Target, a universal stress protein from Halobacteria: MSDGTDAESEDATGTDRDGGKHVLVPIDRSDQSTEALEHALSEFEGATLTLLHVINPARAGYGAQAGIPTASEEWLKEAEAAADQLFAGAEERAHGHDVDLETTTEVGNPSRLIVEYTEDEDRDIDHVVMGSHGRSGLSRVLLGSVAETVVRRSTVPVTVVR

Starting nanobody (VHH): QVQLVETGGGLVQPGGSLRLSCTASGFTSSLLYMNWVRQAPGKGLEWLSGIAWFGGTTYYADSVKGRFTISRDNAKNTLYLQMNSLQPDDTAVYFCAKGRENSPSTLGNIDKMAYWGQGTQVTVSS

Co-folded model of the target and the binder:
């Protein structure tokens, strides 16, 4: 018997086929992020998956402005290379799955940016699939702070993969 | 809402120079990949140059390499195109453009541009 909160179905158009959804998948180097990606790849065949990696410049020193970090050029090159490797790995995992994969990087606060993506009418995000914790996920708590915020504030259904 | 505004076009003689500016406003997300595109009279769109990651890496079409220089001022959210050694076939409307996604796939891919400025006219004539 399932008592979980069911996500409300919300069809964007009557023209969708084979899932036709736009699914947001926040990713980082955590195992839980990888499991979330694999879940999205298997559950949303026919969909467009937007893989979002958020670089949080607060970990690079002084408090960051949205979109304009104060970090050195070396930090920026390293962050770009890390993002490239992360997306290359995700693209390899997507081989053999019937999805359209898009990748994007943002600089700023992860929970804010994920929620803003769900609110952006031009992106048509229908669903979020994410891990319950990020890179340092100690399992003492049910949800990490990013996942908790997204579940609370998202304007679309959220699947949290543990 | 989000807006890109180009300025700096005008009339210049062959061999002359112009500096175009593109100011971005209303964007709440990062502007990691920005592009310059032009459209000559009666022609299609031509990608000219792209810039990545707050100015770390620049890219140029062969037609403008060595003559045009892309740069940006991140504090002002402004993209620049310095155009030197202008010739009559550089006459065009010049646009700045950005893809919806911050992905390298939006550099040089006109079909992926989601945000366009209104353009600025550059005319190279005696």
């Amino acid at each position: 018997m399932s008592d979980g909160t069911d996500a409300e179905s919300e069809d964007a158009t009557g023209t969708d086929r084979d899932g036709g959804k736009h699914v947001l998948v926040p990713i980082d180097r955590s195992d839980q992020s990888t499991e979330a990606l694999e879940h999205a790849l298997s559950e949303f065949e026919g969909a467009t998956l937007t893989l979002l990696h958020v670089i949080n410049p607060a970990r690079a020193g002084y408090g960051a402005q949205a979109g304009i970090p104060t970090a050195s050029e070396e930090w920026l090159k390293e962050a770009e290379a890390a993002a490239d490797q992360l997306f290359a790995g995700a693209e390899e995992r997507a081989h053999g799955h019937d999805v359209d994969l898009e990748t994007t990087t943002e600089v700023g606060n992860p929970s804010r940016l994920i929620v803003e993506y769900t609110e952006d009418e031009d992106r048509d995000i229908d669903h979020v699939v994410m891990g319950s914790h990020g890179r340092s996920g100690l399992s003492r708590v049910l949800l990490g702070s990013v996942a908790e915020t997204v579940v609370r504030r998202s304007t679309v259904p959220v699947t949290v993969v543990r | 809402q989000v807006q890109l505004v180009e300025t700096g076009g005008g009339l210049v003689q062959p061999g002359g120079s112009l500096r175009l500016s593109c100011t971005a406003s209303g964007f709440t997300s990062s502007l990691l990949y920005m592009n310059w595109v032009r459209q000559a009279p009666g022609k299609g769109l031509e990608w000219l140059s792209g810039i990545a990651w707050f100015g770390g890496t620049t890219y140029y079409a062969d037609s403008v390499k060595g003559r045009f220089t892309i740069s940006r001022d991140n504090a002002k959210n402004t993209l620049y195109l310095q155009m030197n050694s202008l010739q009559p076939d550089d006459t065009a409307v010049y646009f700045c453009a950005k893809g919806r996604e911050n992905s390298p796939s939006t550099l040089g891919n006109i079909d992926k541009m989601a945000y366009w400025g209104q353009g600025t006219q550059v005319t190279v004539s005696s």

The site centred on the target strand from Glu102 to Val107, with Thr50 and Ile55 alongside. Helices contributed Leu76, Glu80 and Glu91, as well as a patch including Tyr117, Asp122 and Arg123. Residues are numbered sequentially along each chain, without an antibody numbering scheme. All structures and outcomes were predicted by computer, and none was measured in an experiment.

## Candidate 1: Ser30Asn/Trp53Tyr

Ser30Asn/Trp53Tyr came out far behind the starting design in the prediction. In CDR1, Ser30 had hydrogen-bonded to target Glu106 and the Val107 backbone. In CDR2, Trp53 had rested against target Ile55, Ala79, Glu80 and Thr105, also hydrogen-bonding to Glu80. The candidate could not be placed reliably, and neither substitution could be blamed alone. The starting design remained the parent, the basis for further substitutions.

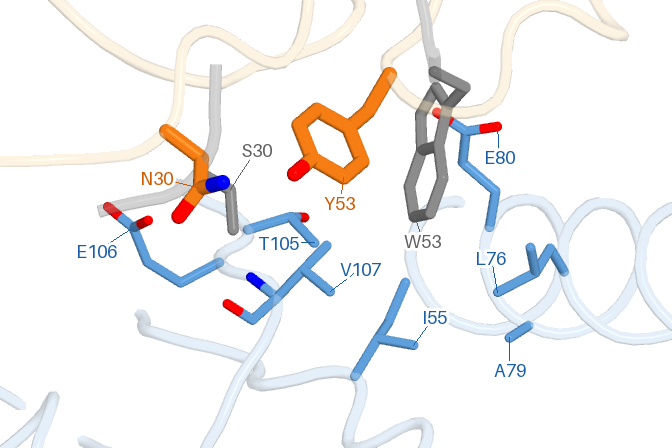
Ser30Asn/Trp53Tyr near target Ile55, Glu80, Glu106 and Val107, with old side chains gray, new ones orange and target residues blue. Here and below, any dashes link polar atoms that lie close in one sampled model; the discussion ignores those that don't recur across predictions.

## Candidate 2: Glu101Phe

Glu101Phe, in CDR3, came out ahead in the prediction and became the parent. The glutamate had formed a salt bridge with target Arg123 but sat near the similarly charged Glu102. Phenylalanine lay against target His22, Thr50, Thr104, Tyr117 and Arg123. Broader packing and relief from repulsion probably outweighed the lost bridge. Elsewhere, binder Ser29 and Tyr33 gained hydrogen bonds to target Arg123 and Glu80, respectively.

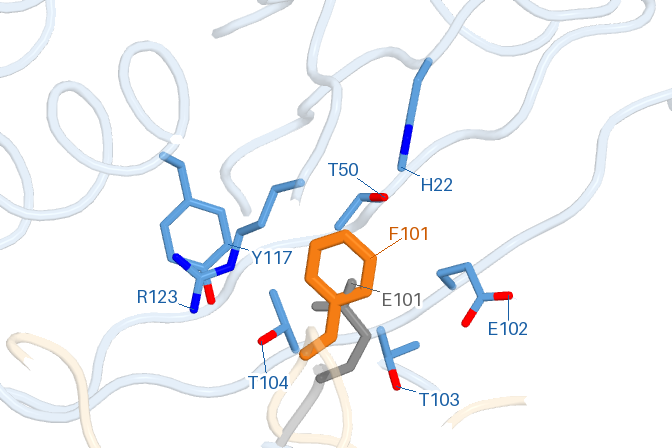
Glu101Phe among target His22, Thr50, Glu102, Thr104, Tyr117 and Arg123.

## Candidate 3: Ala52Ser/Ser105Arg

With Ala52Ser/Ser105Arg, the design moved ahead in the prediction, and both substitutions were carried forward. Ala52 in CDR2 had only grazed target Glu80, whereas serine's hydroxyl allowed a hydrogen bond. Ser105 in CDR3 had lacked a stable partner, whereas the long, positive arginine formed a salt bridge with target Glu91. Either or both could have supplied the gain.

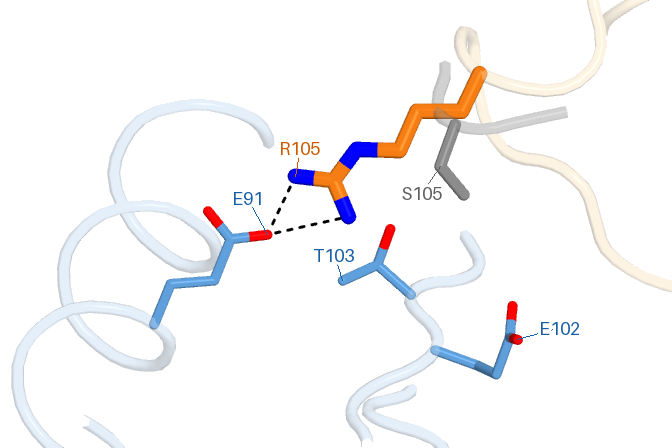
Ser105Arg with target Glu91, Glu102 and Thr103.

## Candidate 4: Phe101Glu/Arg105Ser

The double reversion Phe101Glu/Arg105Ser fell behind the parent in the prediction. The nanobody shifted, the bridge to target Glu91 disappeared, and binder Glu101 again sat near target Glu102. Salt bridges from binder Glu101 and Arg100 to target Arg123 and Asp122, respectively, apparently could not compensate. Ser52 alone thus did not reproduce the parent's advantage.

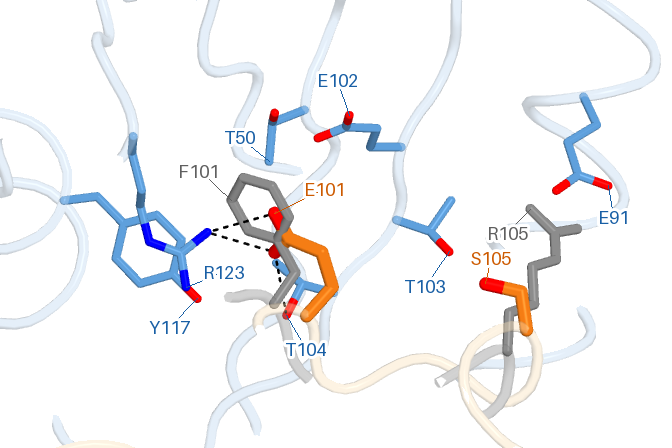
Phe101Glu/Arg105Ser with target Glu91, Glu102, Thr104, Tyr117 and Arg123.

## Candidate 5: Tyr33Arg/Phe54Ile

The prediction put Tyr33Arg/Phe54Ile far behind the parent. At CDR1 position 33, a hydrogen bond to target Glu80 became a salt bridge. In CDR2, Phe54 had covered target Ile55, Leu76 and Glu80, while isoleucine reached only Leu76. Lost aromatic packing or a poorly accommodated arginine might have been responsible; adding a charge pair was no guarantee of improvement.

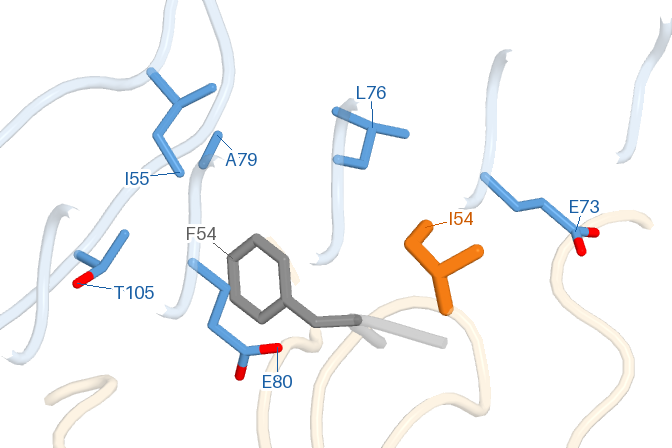
Phe54Ile beside target Ile55, Leu76 and Glu80.

## Candidate 6: Arg105Glu

Arg105Glu came out behind in the prediction. Reversing the charge removed the salt bridge to target Glu91, and the glutamate found no lasting contact. Binder Thr28 also lost its hydrogen bonds to target Arg112 and Glu116. This single substitution supported the idea that arginine was useful opposite the acidic Glu91.

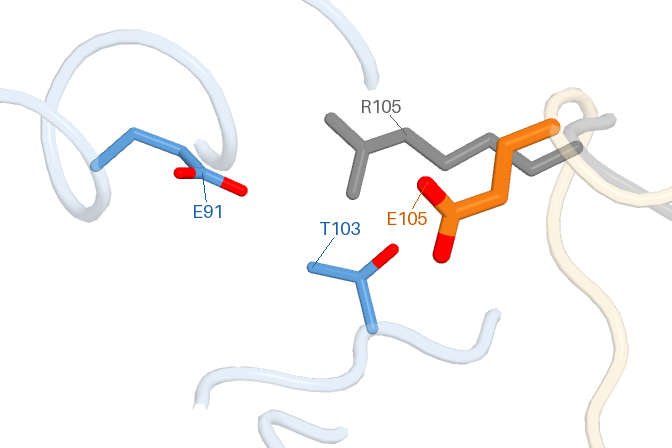
Arg105Glu with target Glu91 and Thr103.

## Candidate 7: Leu32Phe

Leu32Phe, in CDR1, trailed the parent in the prediction. Leucine had sat against target Thr105 and Val107. The ring kept those contacts and added Glu106, but binder Thr28 lost its hydrogen bonds. The extra bulk may have displaced the loop, costing more than the added contact returned.

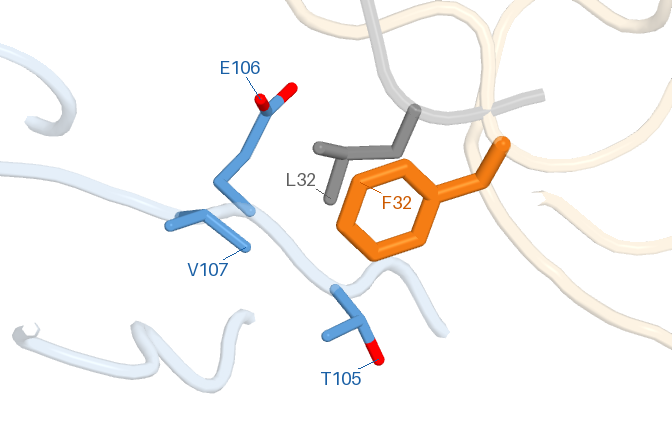
Leu32Phe beside target Thr105, Glu106 and Val107.

## Candidate 8: Phe101Tyr

In the prediction, Phe101Tyr finished behind the parent. Tyrosine still touched target Thr50, Glu102, Thr104 and Arg123, but no longer Tyr117. The binder's Thr28 bonds also went, as did the contact of Phe54 with target Ile55. The added hydroxyl perhaps kept the ring from settling as phenylalanine had.

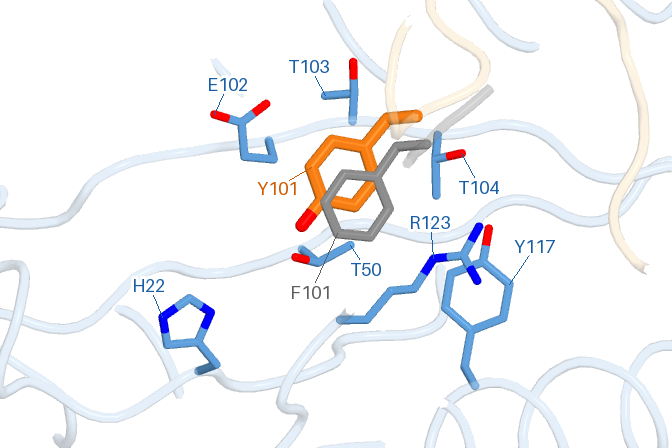
Phe101Tyr among target Thr50, Glu102, Thr104, Tyr117 and Arg123.

## Candidate 9: Ser29Asp

Ser29Asp left the candidate behind in the prediction. The CDR1 serine had hydrogen-bonded to target Arg123. Aspartate made this a salt bridge but brought negative charge close to target Glu106, and the neighbouring binder Thr28 lost its bonds. A neutral hydroxyl seemed better suited to a spot between opposite charges.

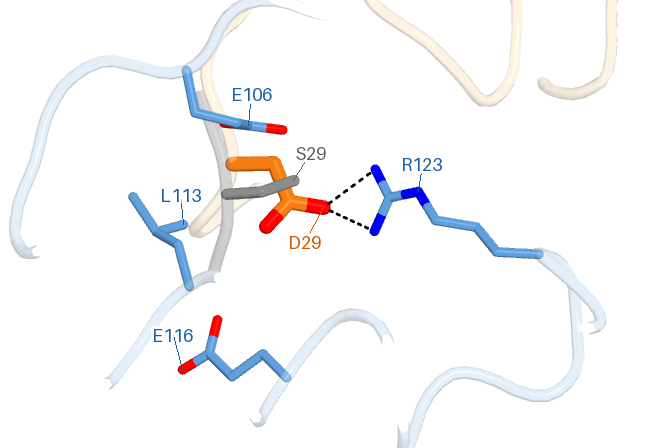
Ser29Asp with target Glu106, Leu113, Glu116 and Arg123.

## Candidate 10: Gly55Met

Gly55Met came out about level with the parent in the prediction and was not kept. The CDR2 glycine had scarcely met target Leu76. Methionine lay against target Glu80 and Ala81, and its backbone hydrogen-bonded to Glu80. However, the nanobody moved, and its Leu32 and Trp53 lost touch with target Val107. Gains and losses apparently cancelled.

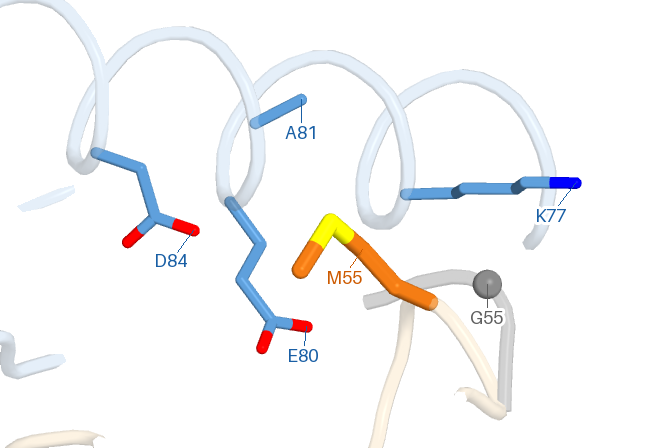
Gly55Met near target Lys77, Glu80, Ala81 and Asp84, with the old binder laid onto the new pose.

## Candidate 11: Ser103Leu

Ser103Leu dropped far behind in the prediction. This CDR3 serine had made only marginal contact with target Thr103, yet with leucine no trustworthy arrangement of the complex emerged. So light a contact did not explain the size of the loss, though the position may have lacked room for a larger, nonpolar side chain.

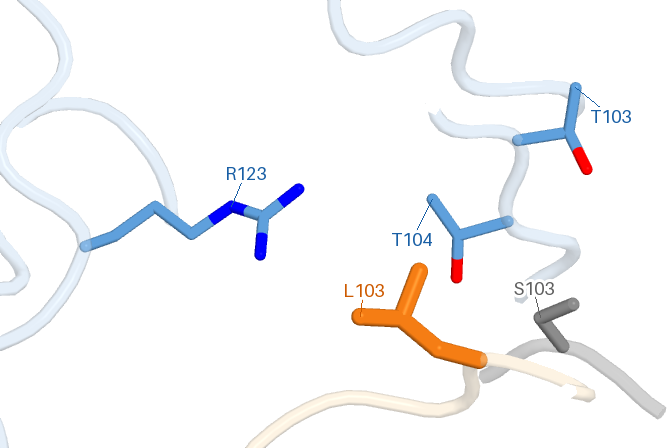
Ser103Leu with target Thr103, Thr104 and Arg123.

## Candidate 12: Thr28Asp/Phe101Gln

The prediction placed Thr28Asp/Phe101Gln behind the parent. In CDR1, aspartate gave up threonine's hydrogen bonds to target Arg112 and Glu116. Glutamine hydrogen-bonded to target Glu102 and Arg123 but retained only Thr104 from the ring's packing partners, and the nanobody shifted. This fitted a preference for phenylalanine at 101, although the effects of the substitutions could not be separated.

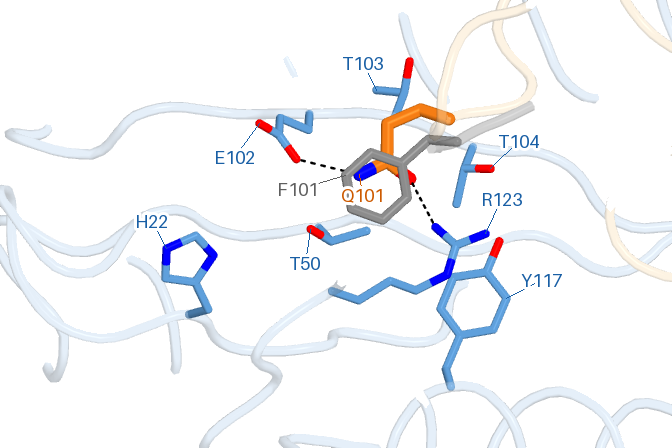
Phe101Gln among target Thr50, Glu102, Thr104, Tyr117 and Arg123.

## Candidate 13: Ala114Asp

Ala114Asp came out ahead in the prediction and became the parent. Neither residue at this CDR3 position made a persistent target contact, so the effect was presumably indirect. Binder Lys98 no longer sat near the similarly charged target Arg123, which may have helped. However, binder Ser30 lost a backbone hydrogen bond to target Glu106, and binder Arg100 stopped packing against target Asp122, so the contacts gave no clear explanation.

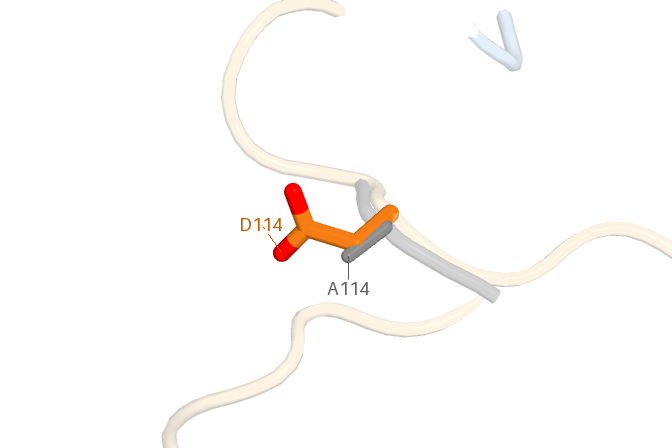
Ala114Asp, with no target residue close enough to be drawn.

## Candidate 14: Tyr115Thr

Tyr115Thr landed far behind the new parent in the prediction. The CDR3 tyrosine had both leaned on and hydrogen-bonded to target Asp122. Threonine also carries a hydroxyl but made no stable contact, probably because it was too short. Farther away, binder Leu32 parted from target Val107, and binder Ser52 lost its bond to target Glu80.

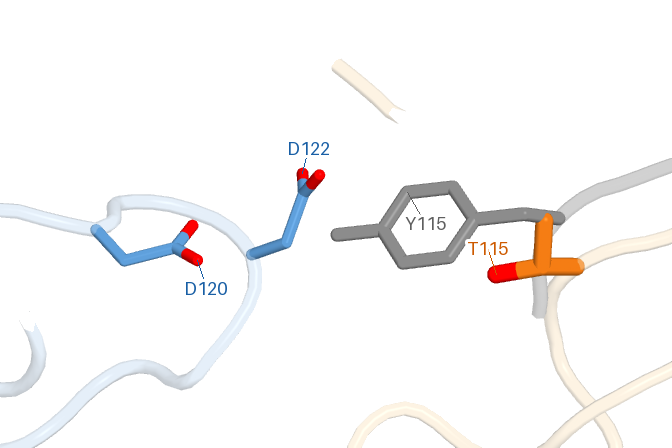
Tyr115Thr with target Asp120 and Asp122.

## Candidate 15: Tyr115Ala

Tyr115Ala likewise came out far behind in the prediction. Alanine lost the interactions with target Asp122, and binder Ser29 lost a hydrogen bond to target Glu106, although binder Ser30 gained bonds there. Both replacements at 115 suggested that tyrosine's reach mattered, without separating the role of its ring from that of its hydroxyl.

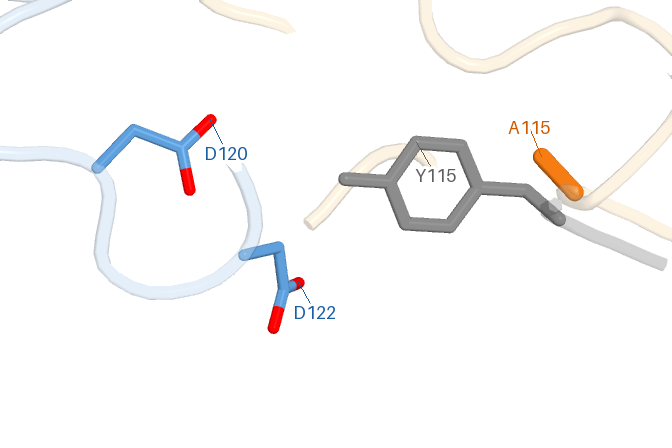
Tyr115Ala with target Asp120 and Asp122.

## Candidate 16: Arg100Glu

With Arg100Glu, the candidate fell far behind in the prediction. The CDR3 arginine had hydrogen-bonded to the backbone of target Asp122 and lain against target Arg123, bonding to it through its own backbone. Glutamate replaced all this with a salt bridge to Arg123, while binder Phe101 lost contact with target Tyr117 and Arg123. Arginine probably helped to position the neighbouring ring as well as making its own contacts.

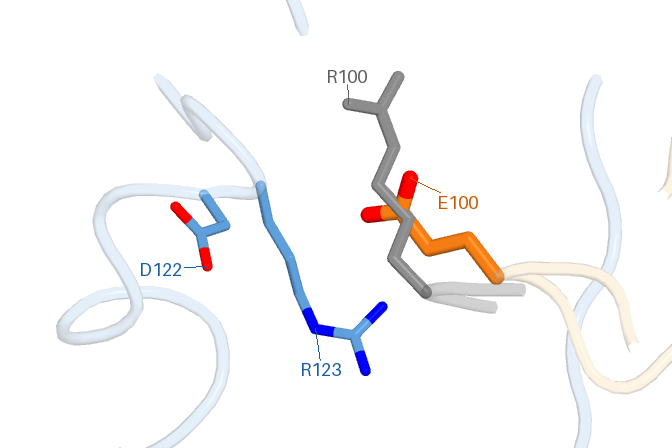
Arg100Glu beside target Asp122 and Arg123.

## The resulting design and what the target favored

Candidate 13, carrying Ala52Ser/Glu101Phe/Ser105Arg/Ala114Asp, was the best overall. It came out far ahead of the starting design in the prediction, with a confidently modelled interface.

Final sequence: QVQLVETGGGLVQPGGSLRLSCTASGFTSSLLYMNWVRQAPGKGLEWLSGISWFGGTTYYADSVKGRFTISRDNAKNTLYLQMNSLQPDDTAVYFCAKGRFNSPRTLGNIDKMDYWGQGTQVTVSS

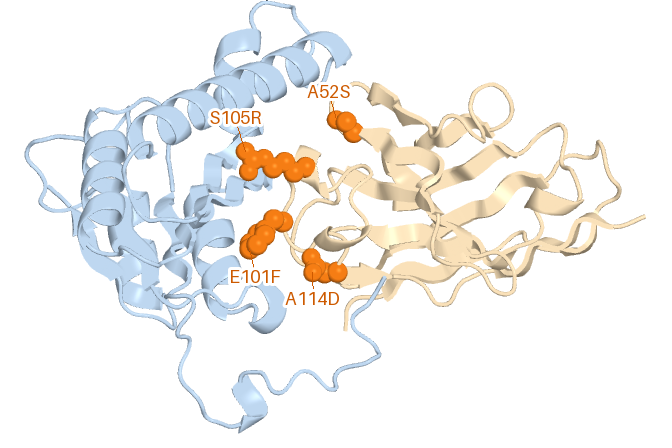
The final complex, with the target pale blue, the binder pale orange and the side chains of Ala52Ser/Glu101Phe/Ser105Arg/Ala114Asp as orange spheres.

CDR3 carried much of the modelled interface. The predictions favored phenylalanine at 101 against target Thr50, Thr104, Tyr117 and Arg123, arginine at 100 and tyrosine at 115 by target Asp122, and arginine at 105 opposite target Glu91. They also favored a small serine at 103 and, for less clear reasons, aspartate at 114. Binder Asn102 hydrogen-bonded along the target strand and Lys112 paired with target Glu102, though neither was varied.

In the other loops, the predictions favored neutral serine at 29 and leucine at 32. Binder Tyr33 and Ser52 offered hydroxyls to target Glu80, while the rings of Trp53 and Phe54 covered target Leu76, but these positions were changed only in pairs.

The predictions argued against acidic residues at binder positions 29, 100, 101 and 105, extra bulk at 32 or 103, a hydroxyl on the ring at 101, and a short side chain at 115. Overall, they favored new polar contacts that left the aromatic packing intact over salt bridges gained at its expense.